User: The target is acylphosphatase from Pseudomonadota.

Target sequence: MTDDRSPDEDMSAPAARDAPAPVAGTAPGDRVTMALAITGRVQGVGYRWWFEGQARRYGLDGWVRNRRDGSVEALISGPRAAVQTVIRRAQDGPPAARVEAVRSSPAEAPDGPGFRRKPTV

Starting minibinder sequence: SEVEIRRRRLERIRDWLRFMIKVLDKDIEKAGRDPGAVADYLDPKEQRENVEATLEETLAELAAL

The predicted pose of the binder on its target:
């Protein structure tokens, strides 16, 4: 679900709405960038679309993509509290997902603002 | 009961996957009207096929309860 984010959507997701979490205001010195490796039953279940909704809801820059080994990979950048929140939510995923692990590591910032989906690799 | 809990979970999954198919159908329709509106590398037809396969699995599990 991404009722409050999708520019082309006028449809409600049936089970994707989570309780809103307040996001601390952005301070320049508090930004972090994390790469995520997400494993489990996470492809063919709407995970990337759902993850994009989470990232945009919390104002994060970066991207998400499938990998050919069956995992989902993401880069998220923004306020530390928002990044930590999205990492925590990534453990749940959309209703069809069965997330086994979300591994995070520090990474270089994305090339520019915004969040997008990227091609499978 | 365990059966009722599993049935409710499968129903939530079914509803989610049907919603995703509607989203992907709109992406496919948009790409057909305006080839530049949806990036080619997102491949909404292939994504739809994958979601459909998962939905078929879910429906089979529901029917087996």
């Amino acid at each position: 679900m991404t009722d409050d984010r999708s520019p082309d959507e006028d449809m409600s997701a049936p089970a994707a709405r989570d309780a809103p979490a307040p996001v601390a205001g952005t301070a320049p010195g508090d930004r972090v960038t994390m790469a995520l490796a997400i494993t489990g039953r996470v492809q063919g279940v709407g995970y990337r679309w759902w993850f994009e909704g989470q990232a945009r809801r919390y104002g994060l820059d970066g991207w998400v993509r499938n990998r050919r080994d069956g995992s989902v990979e993401a880069l998220i950048s923004g306020p530390r509290a928002a990044v930590q929140t999205v990492i925590r939510r990534a453990q749940d995923g959309p209703p069809a997902a069965r997330v086994e692990a979300v591994r995070s590591s520090p990474a270089e910032a994305p090339d520019g603002p915004g969040f997008r989906r990227k091609p499978t690799v | 009961s365990e059966v009722e809990i599993r049935r409710r979970r499968l129903e939530r999954i079914r509803d989610w996957l049907r919603f995703m198919i509607k989203v992907l159908d709109k992406d496919i329709e948009k790409a057909g009207r305006d080839p530049g509106a949806v990036a080619d590398y997102l491949d909404p037809k292939e994504q739809r096929e994958n979601v459909e396969a998962t939905l078929e699995e879910t429906l089979a599990e529901l029917a087996a309860l």

All structures and binding outcomes here are computational predictions, and none has been measured.

Compared with the starting binder, does isoleucine 13 to glutamate improve binding?

Expert: Yes, predicted binding improves. Ile13, in the binder's first helix, rests against the target's Pro95 and Ala96. Glutamate keeps both contacts and adds a salt bridge to target Arg98, which probably explains the gain. This variant becomes the parent sequence.

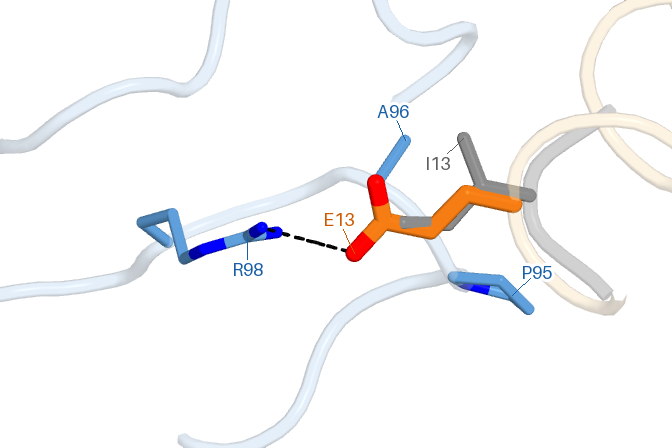
Isoleucine 13 to glutamate, with the old side chain in gray, the new one in orange, and target Pro95, Ala96 and Arg98 in blue. In every panel, a dashed line is a polar contact in that particular model; the description keeps to bonds found in a majority of the models.

User: Is arginine 9 to tyrosine a favourable change to that parent sequence?

Expert: No, it is predicted to be strongly unfavourable. Binder Arg9, in the first helix, sits near the like charge of target Arg98. Tyrosine would remove that repulsion, but the variant has no reliable bound model, so contacts cannot explain the loss.

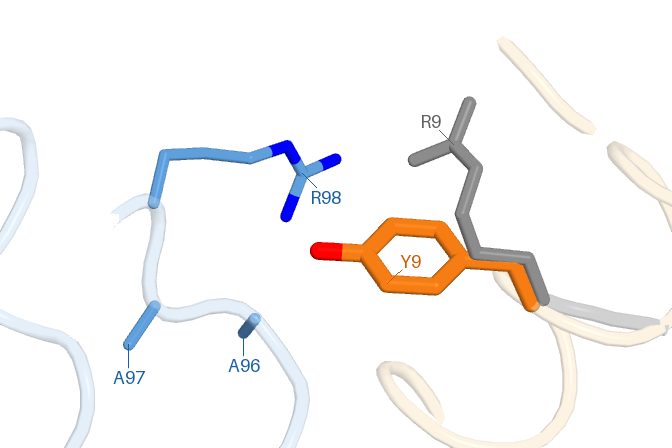
Arginine 9 to tyrosine, overlaid on the parent pose near target Ala96, Ala97 and Arg98.

User: State whether aspartate 40 to tyrosine with tyrosine 41 to methionine is favourable or unfavourable.

Expert: Neither; the prediction looks neutral. In the binder's second helix, position 40 grazes target Arg117 with either side chain. Met41 loses the tyrosine's contact with target Pro119, but binder Leu42 picks it up, perhaps compensating. The parent sequence stays.

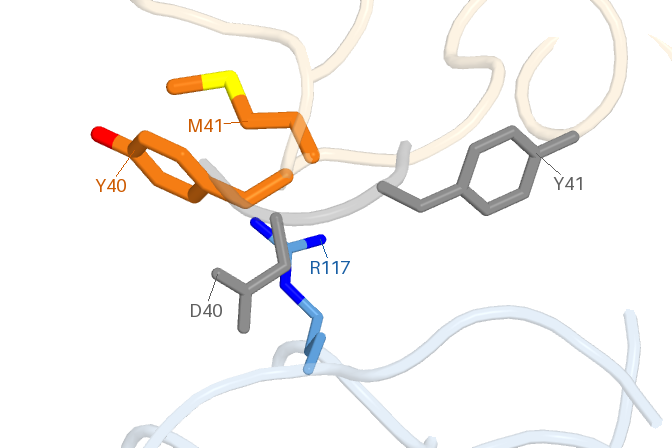
Aspartate 40 to tyrosine and tyrosine 41 to methionine near target Arg117, with the parent overlaid on the new pose.

User: Is aspartate 27 to serine with aspartate 40 to tyrosine expected to enhance or reduce affinity?

Expert: It is expected to do neither, and neither substitution is kept. Binder Asp27, in the first helix, only brushes target Arg117, so serine gives up little by losing that contact. Binder Tyr40 remains as peripheral as the aspartate it replaces.

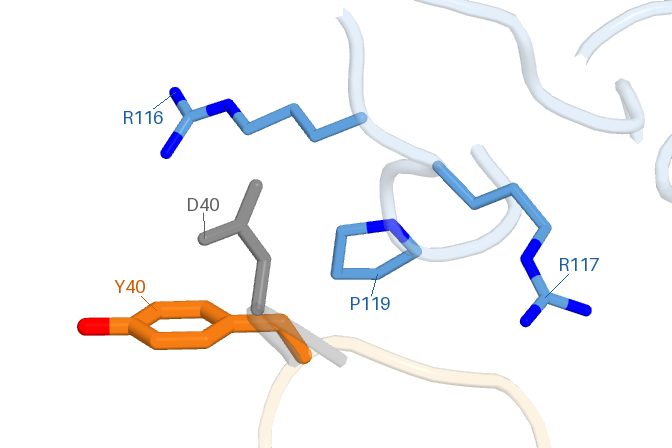
Aspartate 40 to tyrosine beside target Arg116, Arg117 and Pro119.

User: Does valine 38 to threonine with glutamine 47 to alanine improve on the parent sequence?

Expert: No, predicted binding declines. In the binder's second helix, position 38 has no stable target contact either way. Gln47 lightly touches target Arg48 and Arg117, whereas alanine lies against target Trp49 in a shifted pose. Binder Leu24 also reaches that ring, but Trp16, Phe19 and Val23 lose it, which may be a poor exchange of hydrophobic packing.

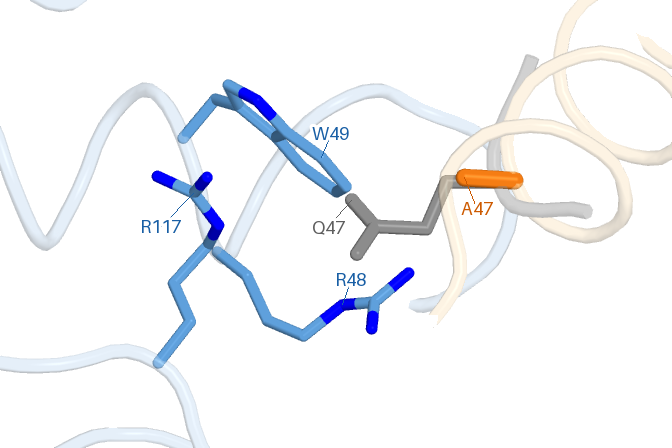
Glutamine 47 to alanine with target Arg48, Trp49 and Arg117.

User: Is tryptophan 16 to tyrosine with leucine 42 to aspartate a favourable change?

Expert: No, it is computed to be unfavourable. Trp16, in the binder's first helix, hydrogen-bonds to the target's Val45 backbone and nestles against its Trp49, Trp50, Pro94 and Pro95. The smaller tyrosine bonds to the target's Gly46 backbone and keeps the prolines, but loses both tryptophans as the pose shifts.

Binder Asp42 trades leucine's contact with target Arg117 for a salt bridge to Arg48, packing against Pro119 and hydrogen bonds to Thr120. These gains apparently cannot offset the lost aromatic packing.

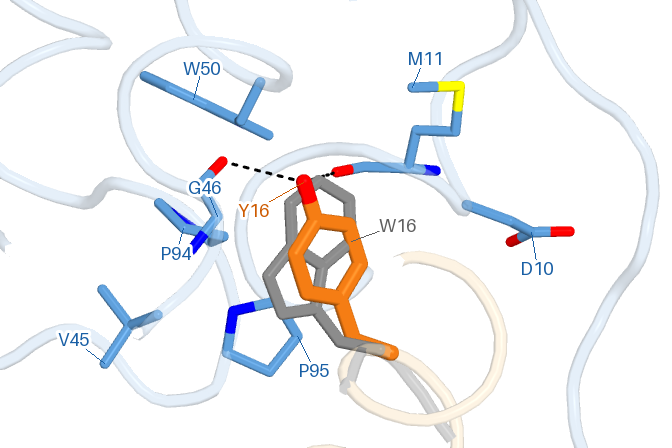
Tryptophan 16 to tyrosine near target Val45, Gly46, Trp50, Pro94 and Pro95, with the parent overlaid on the new pose.

User: State whether glutamate 13 to arginine with arginine 33 to alanine is favourable or unfavourable.

Expert: Strongly unfavourable, by prediction. Binder Arg13 still lies against target Pro95 and Ala96, but the salt bridge to Arg98 gives way to two neighbouring positive charges. Binder position 33 has no lasting target contact in either form, so the charge reversal is the likelier cause, though it is not tested alone.

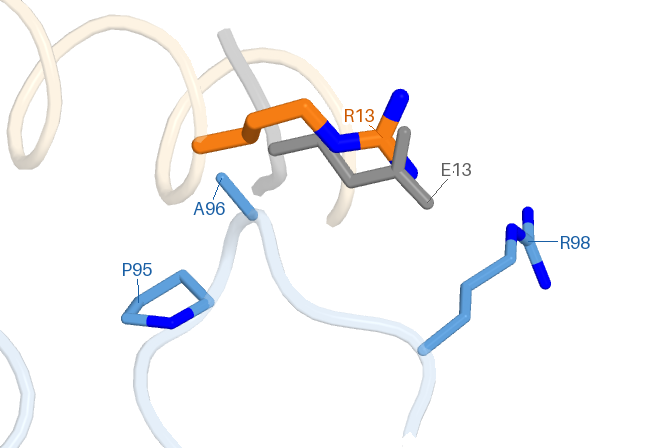
Glutamate 13 to arginine beside target Pro95, Ala96 and Arg98.

User: Is arginine 9 to aspartate with threonine 54 to glutamine expected to enhance or reduce affinity?

Expert: It is expected to reduce it greatly. Thr54, in the binder's second helix, hydrogen-bonds to the backbone of target Gly44, and the longer glutamine may not fit that geometry. Binder Asp9 might seem a good partner for target Arg98, but no dependable pose emerges to show what either substitution does.

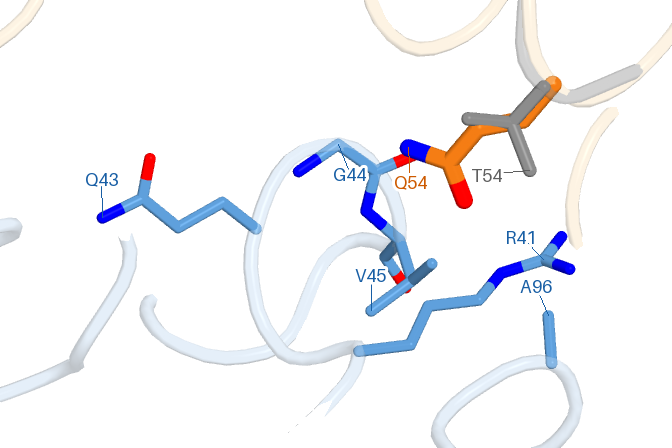
Threonine 54 to glutamine, overlaid on the parent pose near target Arg41, Gly44 and Val45.

User: Does arginine 9 to glutamate with leucine 42 to tryptophan improve binding?

Expert: No, modelled binding declines. Binder Trp42 keeps leucine's contact with target Arg117 and adds Arg48, while binder Glu9 finds no steady partner. The pose shifts, bringing binder Arg6 near target Arg98 and breaking binder Glu13's salt bridge. That poorer charge pairing may account for the decline.

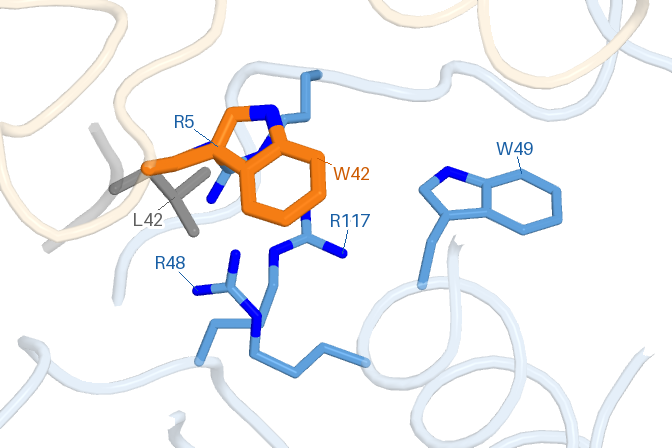
Leucine 42 to tryptophan with target Arg48, Trp49 and Arg117.

User: Is tryptophan 16 to glycine a favourable change?

Expert: No, it is predicted to be unfavourable. Glycine has no ring to lay against the target's tryptophans and prolines, and the hydrogen bond to target Val45 goes too. The binder adopts a different pose, with its Gly16 just skimming target Arg57, Tyr58 and Gly59. This suggests that tryptophan anchors the binder at its site.

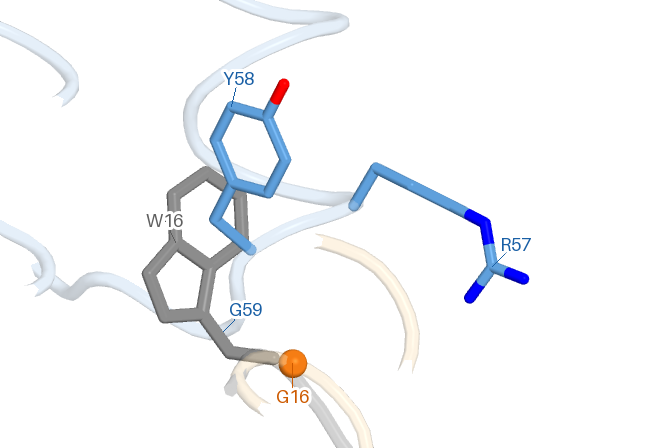
Tryptophan 16 to glycine near target Arg57, Tyr58 and Gly59, with the parent overlaid on the new pose.

User: State whether valine 51 to tyrosine is favourable or unfavourable.

Expert: The prediction is strongly unfavourable. Val51, in the binder's second helix, only grazes target Gly44 and Gly46. Tyrosine presses against both and against target Val45. Added contact does not itself explain a loss, but the ring may be too bulky so close to the loop's backbone.

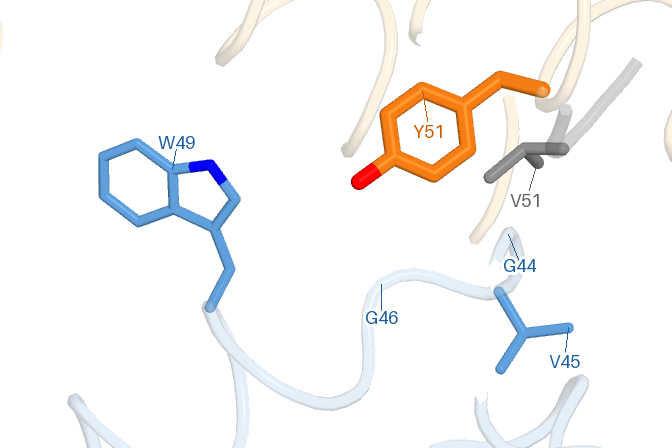
Valine 51 to tyrosine beside target Gly44, Val45, Gly46 and Trp49.

User: Is glutamate 13 to tyrosine with phenylalanine 19 to alanine expected to enhance or reduce affinity?

Expert: It is expected to reduce it sharply. The binder's first helix gives up both the charge that pairs with target Arg98 and a ring that rests on target Trp49. Either loss could matter, and there is no trustworthy pose to show the new contacts.

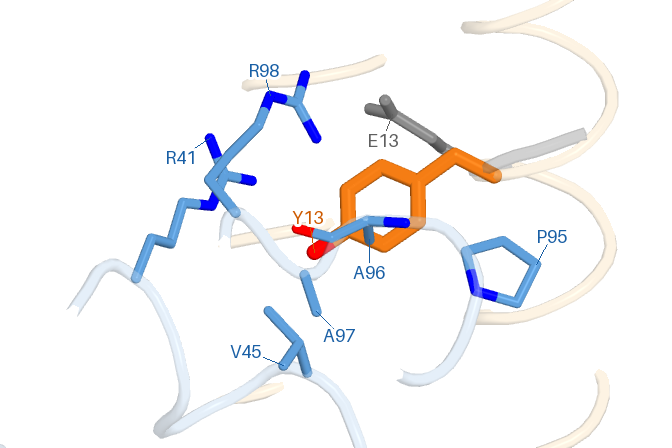
Glutamate 13 to tyrosine, overlaid on the parent pose near target Pro95, Ala96 and Arg98.

User: Does valine 51 to glutamine with glutamate 57 to lysine improve on the parent sequence?

Expert: No, predicted binding declines steeply, and the binder cannot be placed with confidence. Its Val51 lightly touches the target's glycine loop, and its Glu57, also in the second helix, brushes target Arg41. Glutamine might crowd the loop and lysine might repel the arginine, but both are inferences from the parent structure.

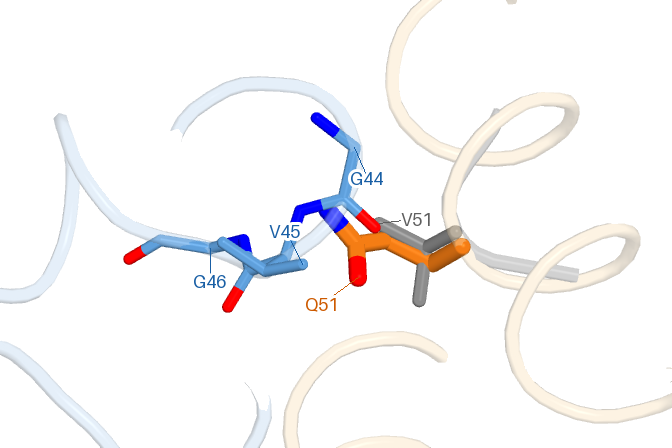
Valine 51 to glutamine, overlaid on the parent pose beside target Gly44, Val45 and Gly46.

User: Is arginine 9 to tyrosine with arginine 12 to methionine a favourable change?

Expert: No, it is computed to be very unfavourable. Binder Tyr9 sheds the like charge near target Arg98 but makes no stable contact, and binder Met12 skims target Pro95 as arginine does. The pose shifts and binder Asp27 gains a salt bridge to target Arg117. These contacts do not explain the loss, though it echoes the result for Tyr9 alone.

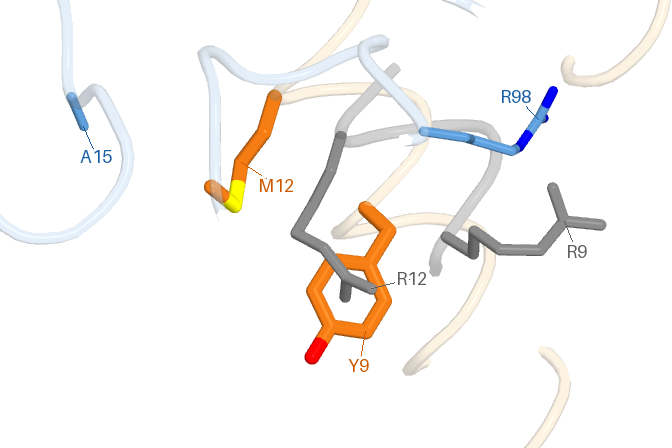
Arginine 9 to tyrosine and arginine 12 to methionine with target Ala15 and Arg98.

User: State whether aspartate 40 to tyrosine with proline 44 to tyrosine is favourable or unfavourable.

Expert: Favourable, by prediction. Binder position 40 goes from grazing target Arg117 to resting a ring on Pro119, and binder Tyr44 brushes target Arg117 where proline has no steady contact. In the shifted pose, binder Asp27 forms a salt bridge with target Arg117, while binder Asp43 pairs with target Arg48 and touches Pro119.

Earlier variants carrying Tyr40 are neutral, so replacing the proline may let the second helix settle differently, alone or together with Tyr40. Both substitutions enter the parent sequence.

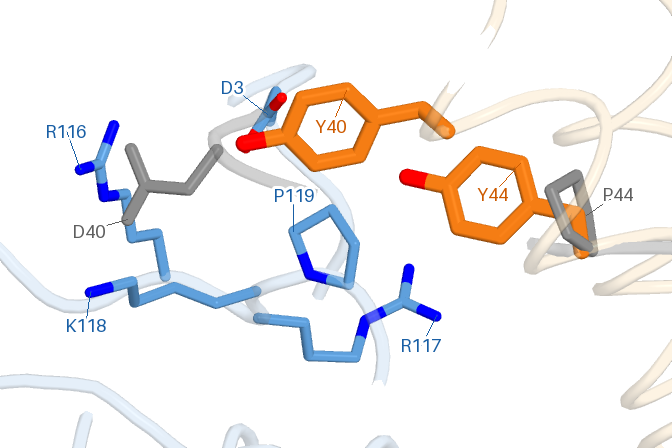
Aspartate 40 to tyrosine and proline 44 to tyrosine near target Arg117 and Pro119, with the earlier binder overlaid on the new pose.

User: Is arginine 12 to glutamine expected to enhance or reduce affinity?

Expert: It is expected to do neither. Both side chains at this first-helix position barely reach target Pro95, so the charge seems to matter little. The parent sequence keeps Arg12.

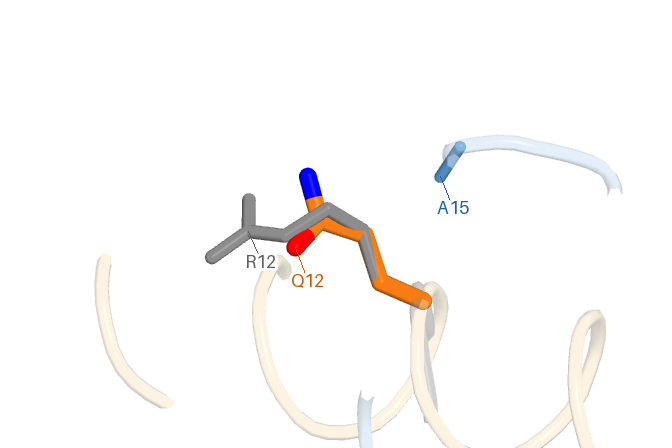
Arginine 12 to glutamine with target Ala15.

User: Does arginine 9 to glutamate with lysine 30 to arginine improve binding?

Expert: No, predicted binding is on a par with the parent sequence, which stays. Binder Glu9 removes the like charge near target Arg98 without forming a salt bridge, and binder position 30, in the first helix, has no steady contact either way. Relieving that repulsion appears to offer little.

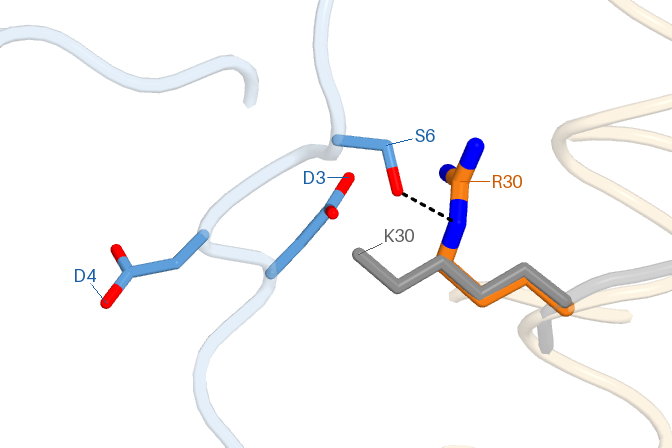
Lysine 30 to arginine with target Asp3, Asp4 and Ser6.

User: Is glutamine 47 to glutamate with asparagine 50 to alanine a favourable change?

Expert: Yes, it is predicted to be favourable, and both substitutions are kept. Binder Gln47 hydrogen-bonds to target Arg48, and glutamate, similar in shape but charged, makes that a salt bridge. Binder position 50 only grazes target Gly44 before and after. The salt bridge is a plausible cause, though alanine, which suits helices, may contribute.

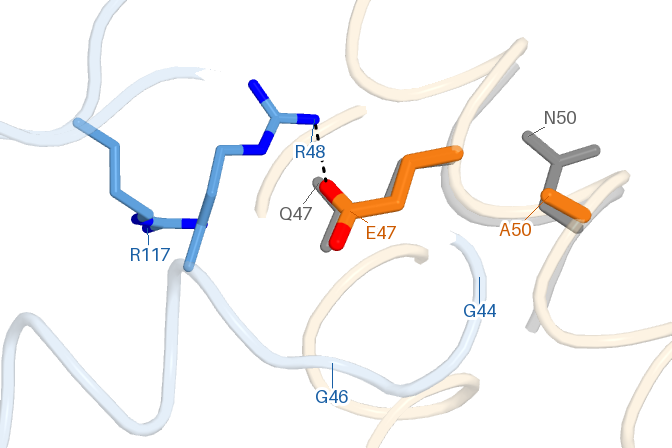
Glutamine 47 to glutamate and asparagine 50 to alanine with target Gly44, Gly46, Arg48 and Arg117.

User: Which design is best overall, and what does this target want from a binder?

Expert: The best design is: SEVEIRRRRLERERDWLRFMIKVLDKDIEKAGRDPGAVAYYLDYKEEREAVEATLEETLAELAAL

It carries Glu13, Tyr40, Tyr44, Glu47 and Ala50, has a confidently modelled interface, and is predicted to bind far better than the start.

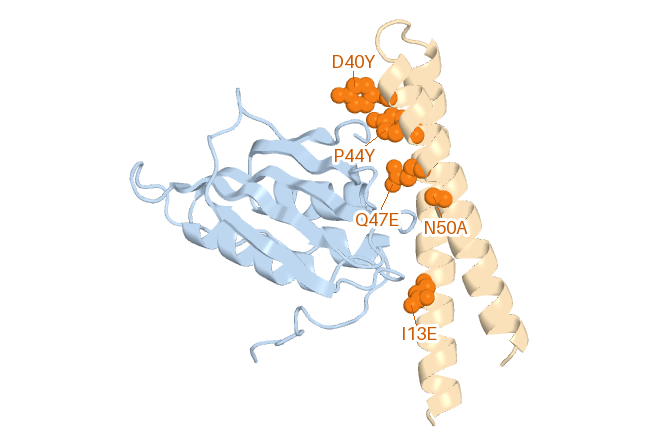
The final complex, with the target in pale blue, the binder in pale orange, and side chains that differ from the start as orange spheres.

The predictions favour a hydrophobic face on the binder's first helix. Trp16 supplies a large ring against the target's Trp49, Trp50, Pro94 and Pro95, plus a hydrogen bond to its Val45 backbone. Binder Phe19, Met20 and Val23 gather around target Trp49, and binder Leu17 covers target Val45 and Ala96.

Around that core, they favour acidic side chains facing the target's arginines: binder Asp27 with Arg117, Asp43 and Glu47 with Arg48, and Glu57 with Arg41. Glutamate is also preferred at binder position 13, although its salt bridge to target Arg98 is absent from the final model. The binder's compact Val51 and hydrogen-bonding Thr54 suit target Gly44, while its Tyr40, favoured alongside Tyr44, covers target Pro119.

The predictions argue against shrinking binder Trp16 or putting tyrosine at binder positions 9 or 51. Paired substitutions suggest, less firmly, avoiding positive charge at 13 and 57 and keeping the ring at 19.